The target is a DUF3892 domain-containing protein from a Betaproteobacteria bacterium, and the sequence used may be just one domain of it. The binder is a nanobody (VHH), numbered sequentially along its chain rather than by an antibody scheme.

Target sequence: MSARRIKAVRTRRLKGNEEVTHLGEGPGSGYRWLSVREVIRAIEAGERFYIEAGSESLLLSVQKASDGRKSLAVGFEPSAELLLTLPRDPG

Starting nanobody: QVQLQESGGGLVEAGGSLRLSCLGSGLTFSVDNMGWFRQAPGKEREFVASINSLFDVTNYADSVKGRFTISRDNAKNTVYLQMSSLKPEDTAVYYCAGYFGREGVVWGQGTQVTVSS

Predicted starting complex, target first:
Amino acid sequence: MSARRIKAVRTRRLKGNEEVTHLGEGPGSGYRWLSVREVIRAIEAGERFYIEAGSESLLLSVQKASDGRKSLAVGFEPSAELLLTLPRDPG
Amino acid sequence: QVQLQESGGGLVEAGGSLRLSCLGSGLTFSVDNMGWFRQAPGKEREFVASINSLFDVTNYADSVKGRFTISRDNAKNTVYLQMSSLKPEDTAVYYCAGYFGREGVVWGQGTQVTVSS
């Protein structure tokens, strides 16, 4: 069983908060960038994504708010905050 | 749709043991990360233990290390938490949880563990 590793993020400030907009994957020094929406659709199609946080490998999952809005979650956290521990776009 | 149900909670004297069970239902036992959390009255929910079969890793909170053991029975679609040397501080509602790709993070309803002194 294979999973796709997320190594970096792109973010934007929204109302003073940093919000992840894209997730970077792939081998080597270049990343293939996926929007949050693209990652959500891929997870719903059966693809698996993970990050490494310290010594742990944590899978990404999709959460759905009561109003139907979808977002990413990491491991058992009810949010994507752990994605903010990843490097930003190097360049 | 995946559902999780805990069992095995109850009242036990300090120094005693309990085994909690978490039965998963649905078609997604291929889920790779399951865990136990607990919440005492007036406190935030805290991590207790996890088992990750994708990476063959178990993790424990420092407060339970050496006393609690998480395990999994794939044939029964069940995760266990064996609790030993229980202390009054372990009193809490214990929740099992898992994350299941498209289903997201799924929580059980909780089972009460009360450790009397």
């Amino acid at each position: 069983m294979s999973a796709r590793r997320i190594k970096a993020v792109r973010t934007r400030r929204l109302k003073g908060n940093e919000e992840v907009t894209h997730l970077g994957e792939g081998p080597g020094s270049g990343y293939r960038w996926l929007s949050v929406r693209e990652v959500i659709r891929a997870i719903e199609a059966g693809e698996r994504f993970y990050i490494e946080a310290g010594s742990e490998s944590l899978l990404l999952s999709v959460q759905k708010a009561s109003d139907g809005r979808k977002s990413l979650a990491v491991g058992f956290e009810p949010s994507a905050e752990l994605l903010l521990t990843l490097p930003r776009d190097p360049g | 749709q995946v559902q999780l149900q805990e069992s095995g909670g109850g009242l036990v004297e300090a120094g005693g043991s309990l085994r909690l069970s978490c039965l998963g239902s649905g078609l997604t036992f291929s889920v790779d990360n399951m865990g136990w959390f607990r919440q005492a009255p007036g406190k935030e929910r805290e991590f207790v233990a996890s088992i990750n079969s994708l990476f063959d890793v178990t993790n424990y909170a420092d407060s339970v290390k050496g006393r609690f053991t998480i395990s999994r029975d794939n044939a029964k679609n069940t995760v266990y938490l064996q609790m030993s040397s229980l202390k009054p501080e372990d009193t809490a509602v214990y929740y099992c949880a898992g994350y299941f790709g498209r289903e997201g993070v799924v929580w059980g309803q909780g089972t009460q563990v009360t450790v009397s002194s």

The site on the target includes the strand residues Arg48, Tyr50, Glu56 to Leu59, Ser61 to Gln63 and Ala73, the helical Ile43 and Glu44, and loops at Met1 to Ala3 and Gly75 to Pro78. All structures and outcomes here are computed, not measured, and real binding may differ. Each candidate is built on and compared with the reference, the best design so far, which is initially the starting nanobody.

The predicted outcome of N33L/A97F is a loss of binding. Both replacements add hydrophobic bulk, in CDR1 and CDR3 respectively. Neither the starting nanobody nor this candidate has a reliable placement on the target, so contacts cannot explain the loss.

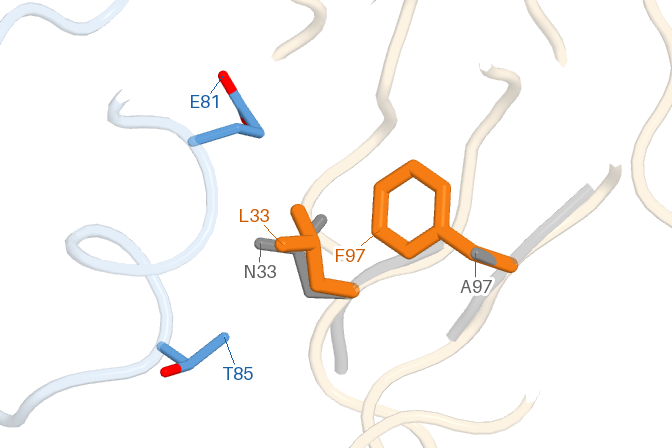
N33L/A97F near target Glu81 and Thr85, with the old binder laid onto the new pose; in close-ups, old side chains are gray, new ones orange and target residues blue. Each close-up shows one of several predicted models, with close polar atoms joined by dashes; the text follows the consensus of the predictions, so the two can differ.

When introduced into the starting nanobody, D32F/G101L is expected to impair binding. It removes a negative charge from CDR1 and puts a large side chain on a flexible CDR3 position. The placement stays uncertain, leaving the cause unknown.

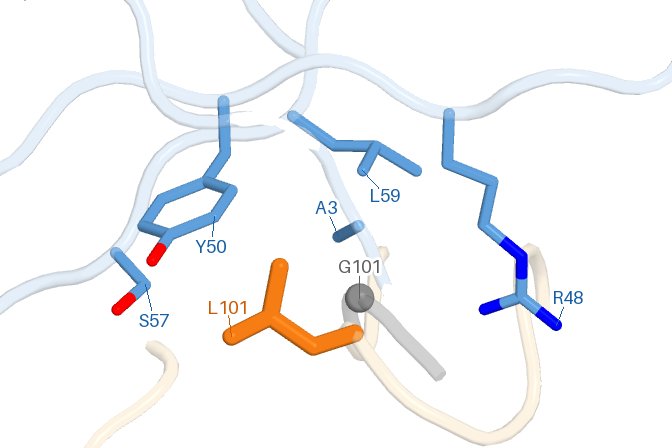
G101L near target Arg48, Tyr50 and Leu59, with the old binder laid onto the new pose.

V57T/G101A, in CDR2 and CDR3, favors binding in the model. A defined complex now appears, in which binder Ala101 forms a backbone-to-backbone hydrogen bond with target Val62, while binder Thr57 makes no lasting contact. Alanine may steady the loop by restricting its backbone, though the two effects cannot be separated. This candidate becomes the reference.

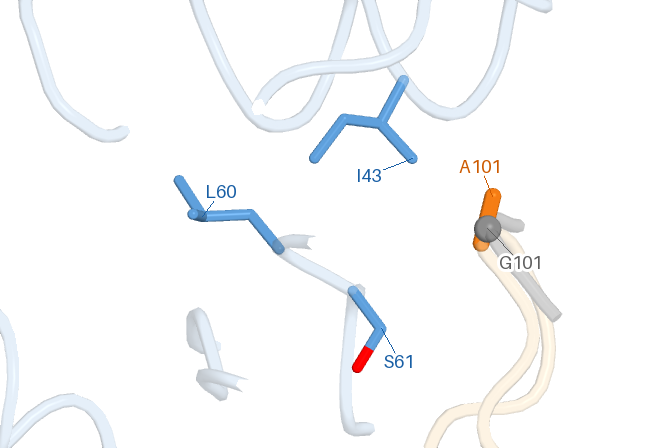
G101A with target Ile43, Leu60 and Ser61.

For F55L/F100S, predicted affinity is severely compromised. In the reference, Phe55 of CDR2 rests against target Tyr50, Ser57 and Leu59, while Phe100 of CDR3 only grazes target Ser61. Without the two rings, the model no longer settles on a complex. Phe55 has more contacts to lose, but either replacement could be responsible.

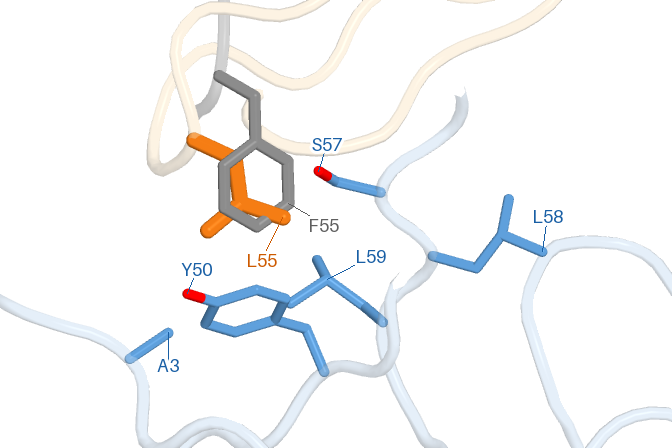
F55L with target Tyr50, Ser57 and Leu59.

The computed outcome of Y99V/A101T, both in CDR3, is a gain in binding. Binder Val99 gives up the tyrosine's hydrogen bond to the backbone of target Leu59 but still packs against Leu59, Gly75 and Phe76, suggesting that a compact nonpolar group suffices. Binder Thr101 keeps the bond to target Val62 and adds contact with Leu59, which binder Leu54 and Phe55 cease to touch. Both replacements enter the reference.

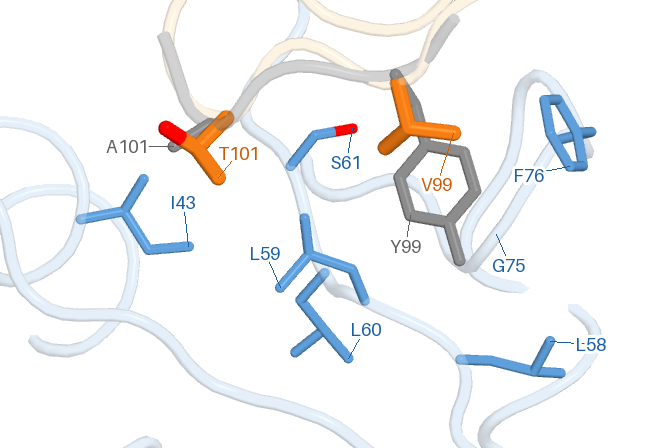
Y99V/A101T with target Leu59, Ser61, Gly75 and Phe76.

Introducing G35L/G98W is predicted to impair binding severely. These glycines, in CDR1 and CDR3, each lightly touch target Phe76, and with both enlarged no dependable complex forms. Crowding around that ring is a plausible cause, though either position could be the source.

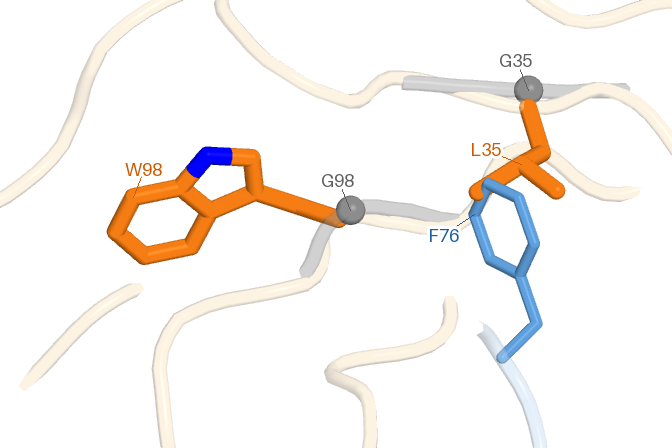
G35L/G98W near target Phe76, with the candidate laid onto the earlier design's pose.

D32E/V99N/V105P has an essentially neutral influence on modelled binding. In CDR1, Glu32 retains the aspartate's salt bridge to target Arg48. In CDR3, Asn99 trades much of the valine's packing for hydrogen bonds to target Ser61 and the backbones of Leu59 and Gly75, while Pro105 extends contact from target Phe76 to Ala73, Glu77 and Pro78. The new bonds may merely repay the cost of removing water from polar groups. The reference is unchanged.

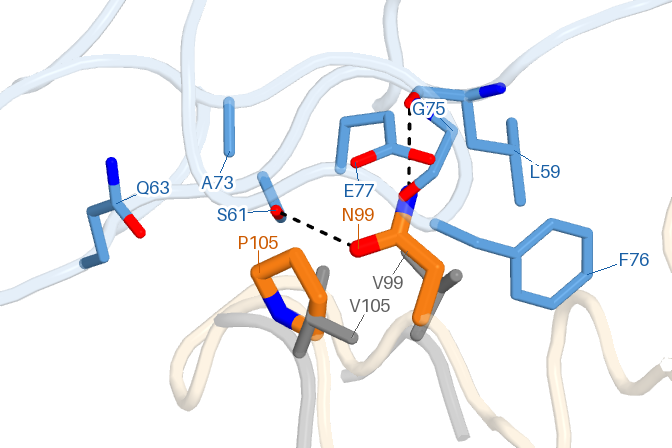
V99N/V105P with target Leu59, Ser61, Gly75 and Phe76.

For N33Q/T101A, predicted affinity is improved. Binder Asn33 only packed against target Phe76, whereas the longer Gln33 keeps that contact and also hydrogen-bonds to the backbones of target Ser57 and Leu59. Binder Ala101 loses the threonine's contact with target Leu59 but keeps the Val62 bond, and binder Leu54 now meets target Ala3. Glutamine's reach is an attractive explanation, although it is not tested alone. The pair is carried forward.

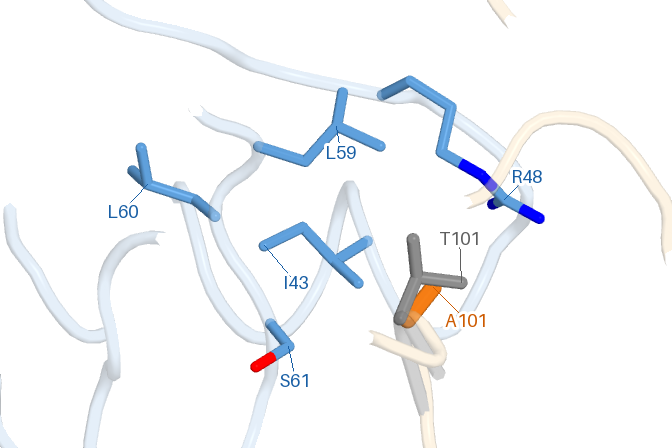
T101A with target Ile43, Arg48 and Leu59.

The expected outcome of R102K/G104H, both in CDR3, is a large loss of binding. Binder Lys102 reproduces the arginine's packing and hydrogen bond at target Glu44. Binder His104 keeps the glycine's backbone bond to target Val62 and adds contacts with Gln63, Ala73 and Glu77, while binder Leu54 leaves target Ala3. These contacts hardly explain so large a loss, which might instead reflect strain where the loop had a glycine.

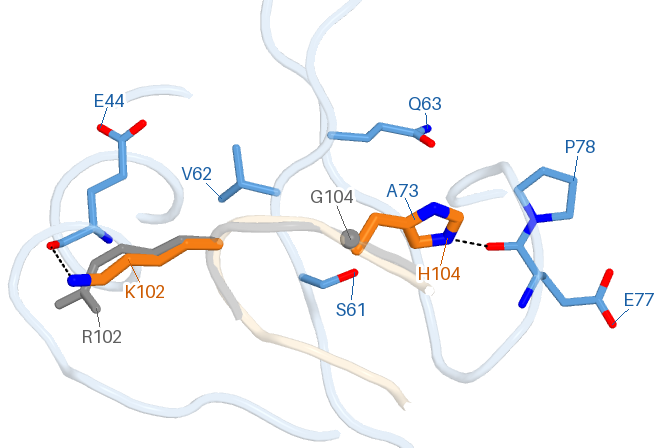
R102K/G104H with target Glu44, Val62, Gln63 and Glu77.

Placed in CDR2, L54E/F55L is predicted to impair binding. Binder Leu54 lay against target Ala3, but Glu54 only brushes Met1 and Arg48, forming no salt bridge. Binder Leu55 keeps contact with target Ser57 but loses Tyr50, and binder Asn59 lets go of target Glu56. This part of the site appears to prefer broad hydrophobic side chains.

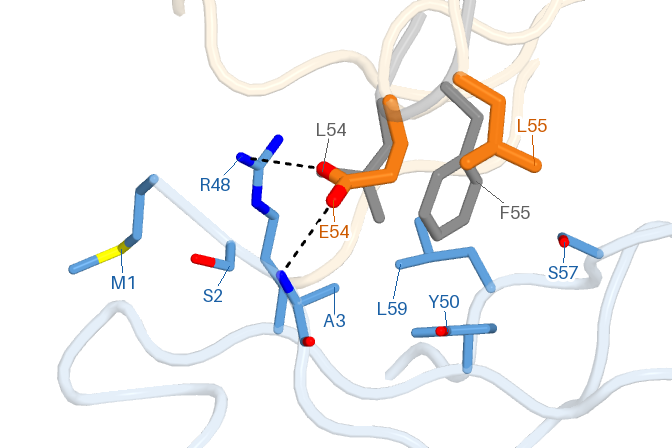
L54E/F55L with target Met1, Ala3, Arg48, Tyr50 and Ser57.

Within CDR3, F100S/V105F disfavors binding in the model. Binder Ser100 makes as little contact with target Ser61 as the phenylalanine did. Binder Phe105 lies against target Gln63 and Pro78, abandoning the valine's contact with Phe76, and binder Val99 loses target Gly75. The ring may fit poorly at 105, or Phe100 may help shape the loop.

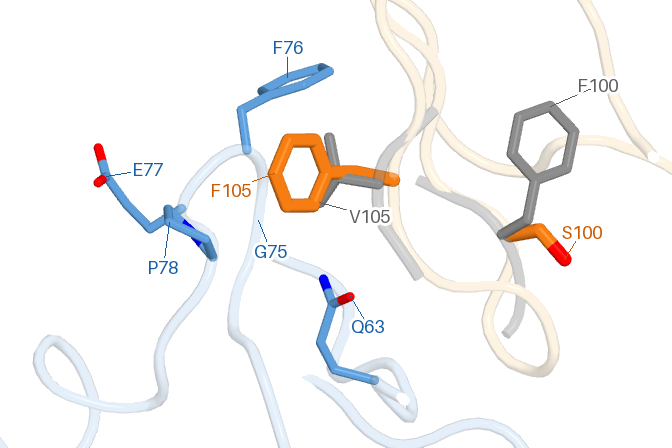
F100S/V105F with target Gln63, Phe76 and Pro78.

For F29S/S53I/V105I, computed affinity is improved. Binder positions 29 in CDR1 and 53 in CDR2 make no persistent target contact before or after. Binder Ile105, one carbon larger than valine, holds target Phe76 and also reaches Glu77 and Pro78. Binder Leu54 and Phe55 regain target Leu59, although Leu54 leaves Ala3. Fuller packing may account for the gain, but indirect effects of the other two replacements remain possible. All three join the reference.

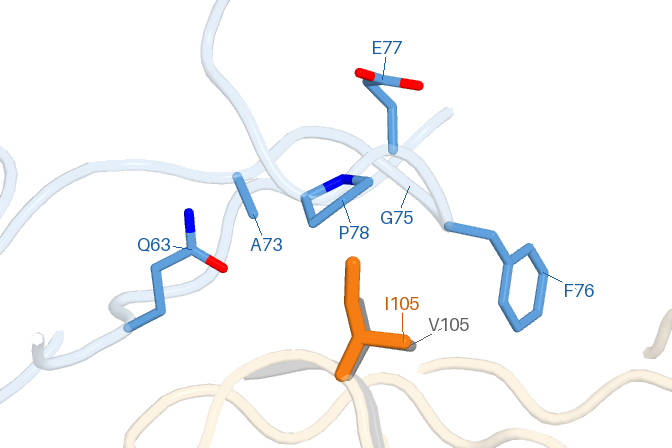
V105I with target Phe76, Glu77 and Pro78.

The predicted outcome of N52Q/G104N is a large loss of binding. In CDR2, Gln52 keeps the asparagine's hydrogen bond to the backbone of target Ser57 and adds packing on Leu59. In CDR3, Asn104 loses the glycine's bond to target Val62 and engages Gln63 and Lys64 instead. Binder Ile105 gains target Gln63, but binder Gln33 loses its hold on target Leu59. Both candidates with a side chain at 104 fare badly, suggesting that glycine suits this loop.

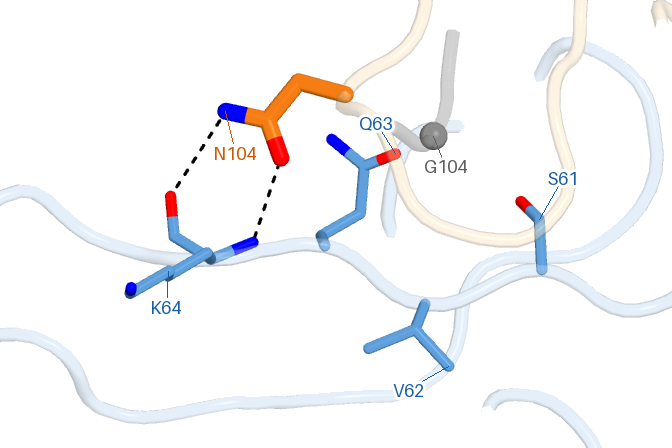
G104N with target Val62, Gln63 and Lys64.

When introduced into the reference, D32E/N52S is expected to impair binding. Binder Glu32 preserves the salt bridge to target Arg48 and the packing on Arg48 and Leu59. The shorter Ser52 loses the bond to target Ser57, and although binder Gln33 picks one up, both Gln33 and binder Ser50 lose target Phe76. Since D32E was earlier part of a neutral candidate, N52S is the likelier cause.

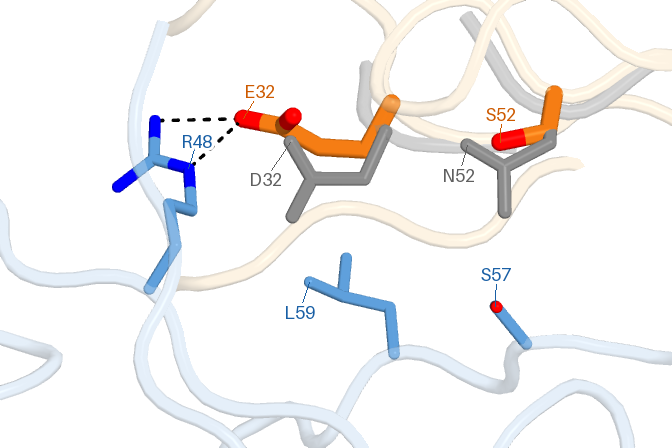
D32E/N52S with target Arg48, Ser57 and Leu59.

L54M/G98F has little influence on predicted binding. Binder Met54 keeps the leucine's contacts with target Arg48 and Leu59 and adds Met1, while binder Phe98 finds no stable partner. Binder Ser30 loses a hydrogen bond to target Arg48, and binder Val99 loses target Gly75. Position 98 apparently can accept a ring, which shifts suspicion for the G35L/G98W result toward position 35. The reference stays.

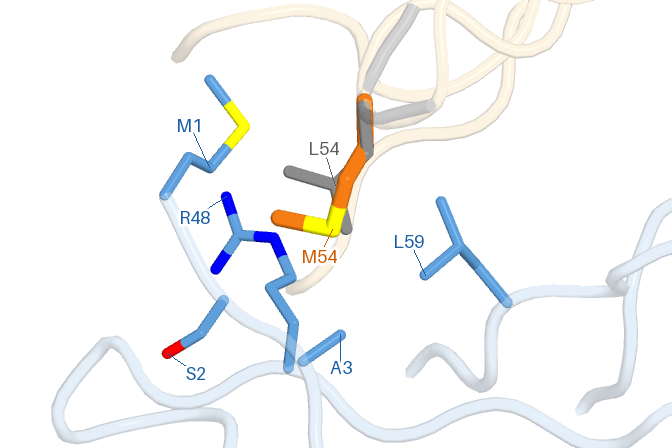
L54M with target Met1, Arg48 and Leu59.

For V31P/L54F, modelled affinity is improved. Binder Phe54 retains target Arg48 and Leu59 and spreads across Met1, Ser2 and Ala3, a broad surface that plausibly suits a flat ring. Position 31 has no steady contact either way, though proline may stiffen CDR1 and share the credit. Binder Ile105 gains target Ala73, while binder Ser30 loses its bond to target Arg48. This candidate becomes the reference.

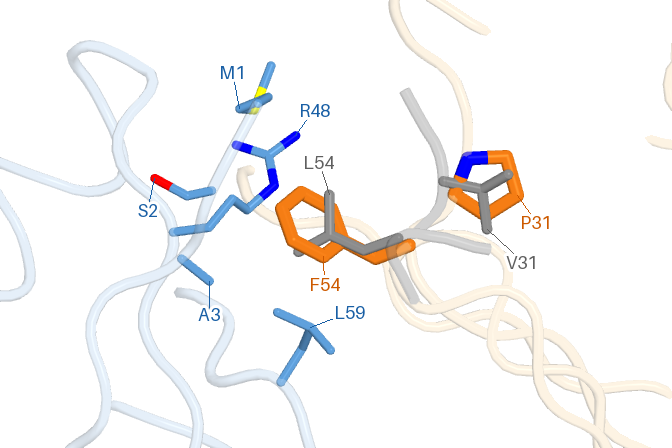
V31P/L54F with target Met1, Ser2, Ala3, Arg48 and Leu59.

The computed outcome of G35S/I105H is a large loss of binding. Binder Ser35 presses on target Phe76, which the glycine only skimmed. Binder His105 hydrogen-bonds to the backbone of target Gly75 and keeps Phe76 and Glu77, but gives up Ala73 and Pro78. Binder Gln33 also loses target Leu59, and binder Ser50 loses Phe76. Crowding at 35 and poorer nonpolar packing at 105 could both contribute.

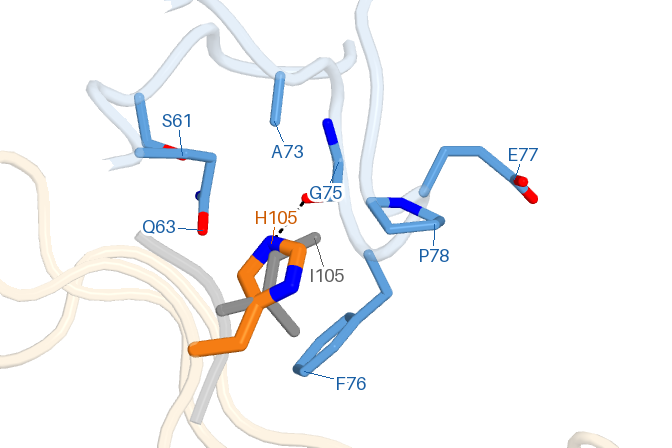
I105H with target Ala73, Gly75, Phe76 and Pro78.

Introducing N52I/F100S is predicted to impair binding severely. Binder Ile52 touches target Ser57 but has no amide to bond with its backbone, though binder Gln33 again gains such a bond. Binder Phe55 shifts from target Ser57 and Leu59 to Ala3, and Ser100 still only grazes target Ser61. Asn52 may hold CDR2 in position, but F100S has accompanied a loss each time, so the cause remains ambiguous.

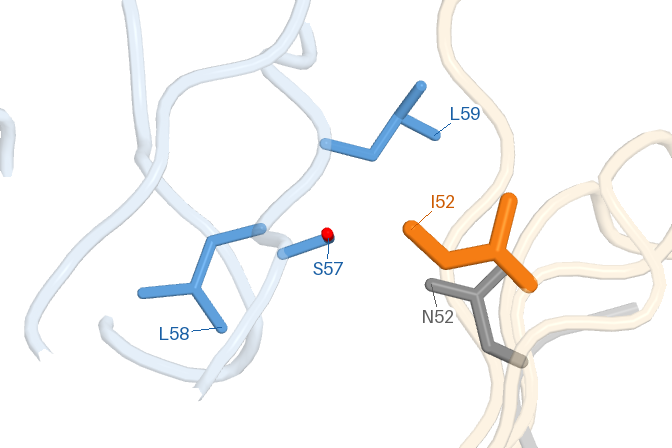
N52I with target Ser57, Leu58 and Leu59.

The best design overall is the reference established by V31P/L54F. It carries F29S/V31P/N33Q/S53I/L54F/V57T/Y99V/G101A/V105I, is predicted to bind far better than the starting nanobody, and has a confidently modelled interface.

Final nanobody: QVQLQESGGGLVEAGGSLRLSCLGSGLTSSPDQMGWFRQAPGKEREFVASINIFFDTTNYADSVKGRFTISRDNAKNTVYLQMSSLKPEDTAVYYCAGVFAREGIVWGQGTQVTVSS

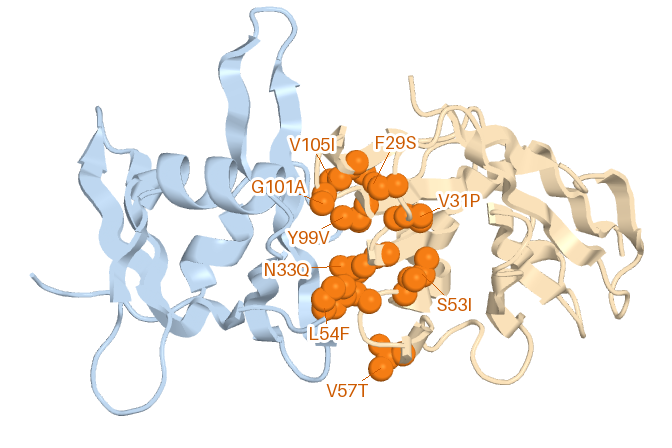
The whole final complex, with the target pale blue, the binder pale orange and side chains that differ from the start as orange spheres.

The predictions favor a binder that covers target Leu59 and Phe76 with close packing. Binder Gln33, Ser50, Ala97, Val99, Ile105 and framework Phe37 surround Phe76, with a medium-sized aliphatic side chain preferred at 105. Aromatic rings at binder positions 54 and 55 cover Leu59 and extend to the target's N-terminus and Tyr50, respectively.

The favored polar contacts are largely with the target's backbone: binder Gln33 bonds to Leu59, Asn52 to Ser57, and the main chain of Ala101 and Gly104 to Val62. An acidic residue at binder position 32 pairs with target Arg48, binder Asn59 bonds to target Glu56, and binder Arg102 lies against target Glu44.

Because replacements are always tested in groups, the cautions are inferences. The predictions argue against side chains at binder Gly35 and Gly104, against replacing Asn52 or shrinking Phe55 and Phe100, and against an acid at 54 or an aromatic ring at 105. They favor a close fit that preserves the backbone hydrogen bonds over simply adding contacts.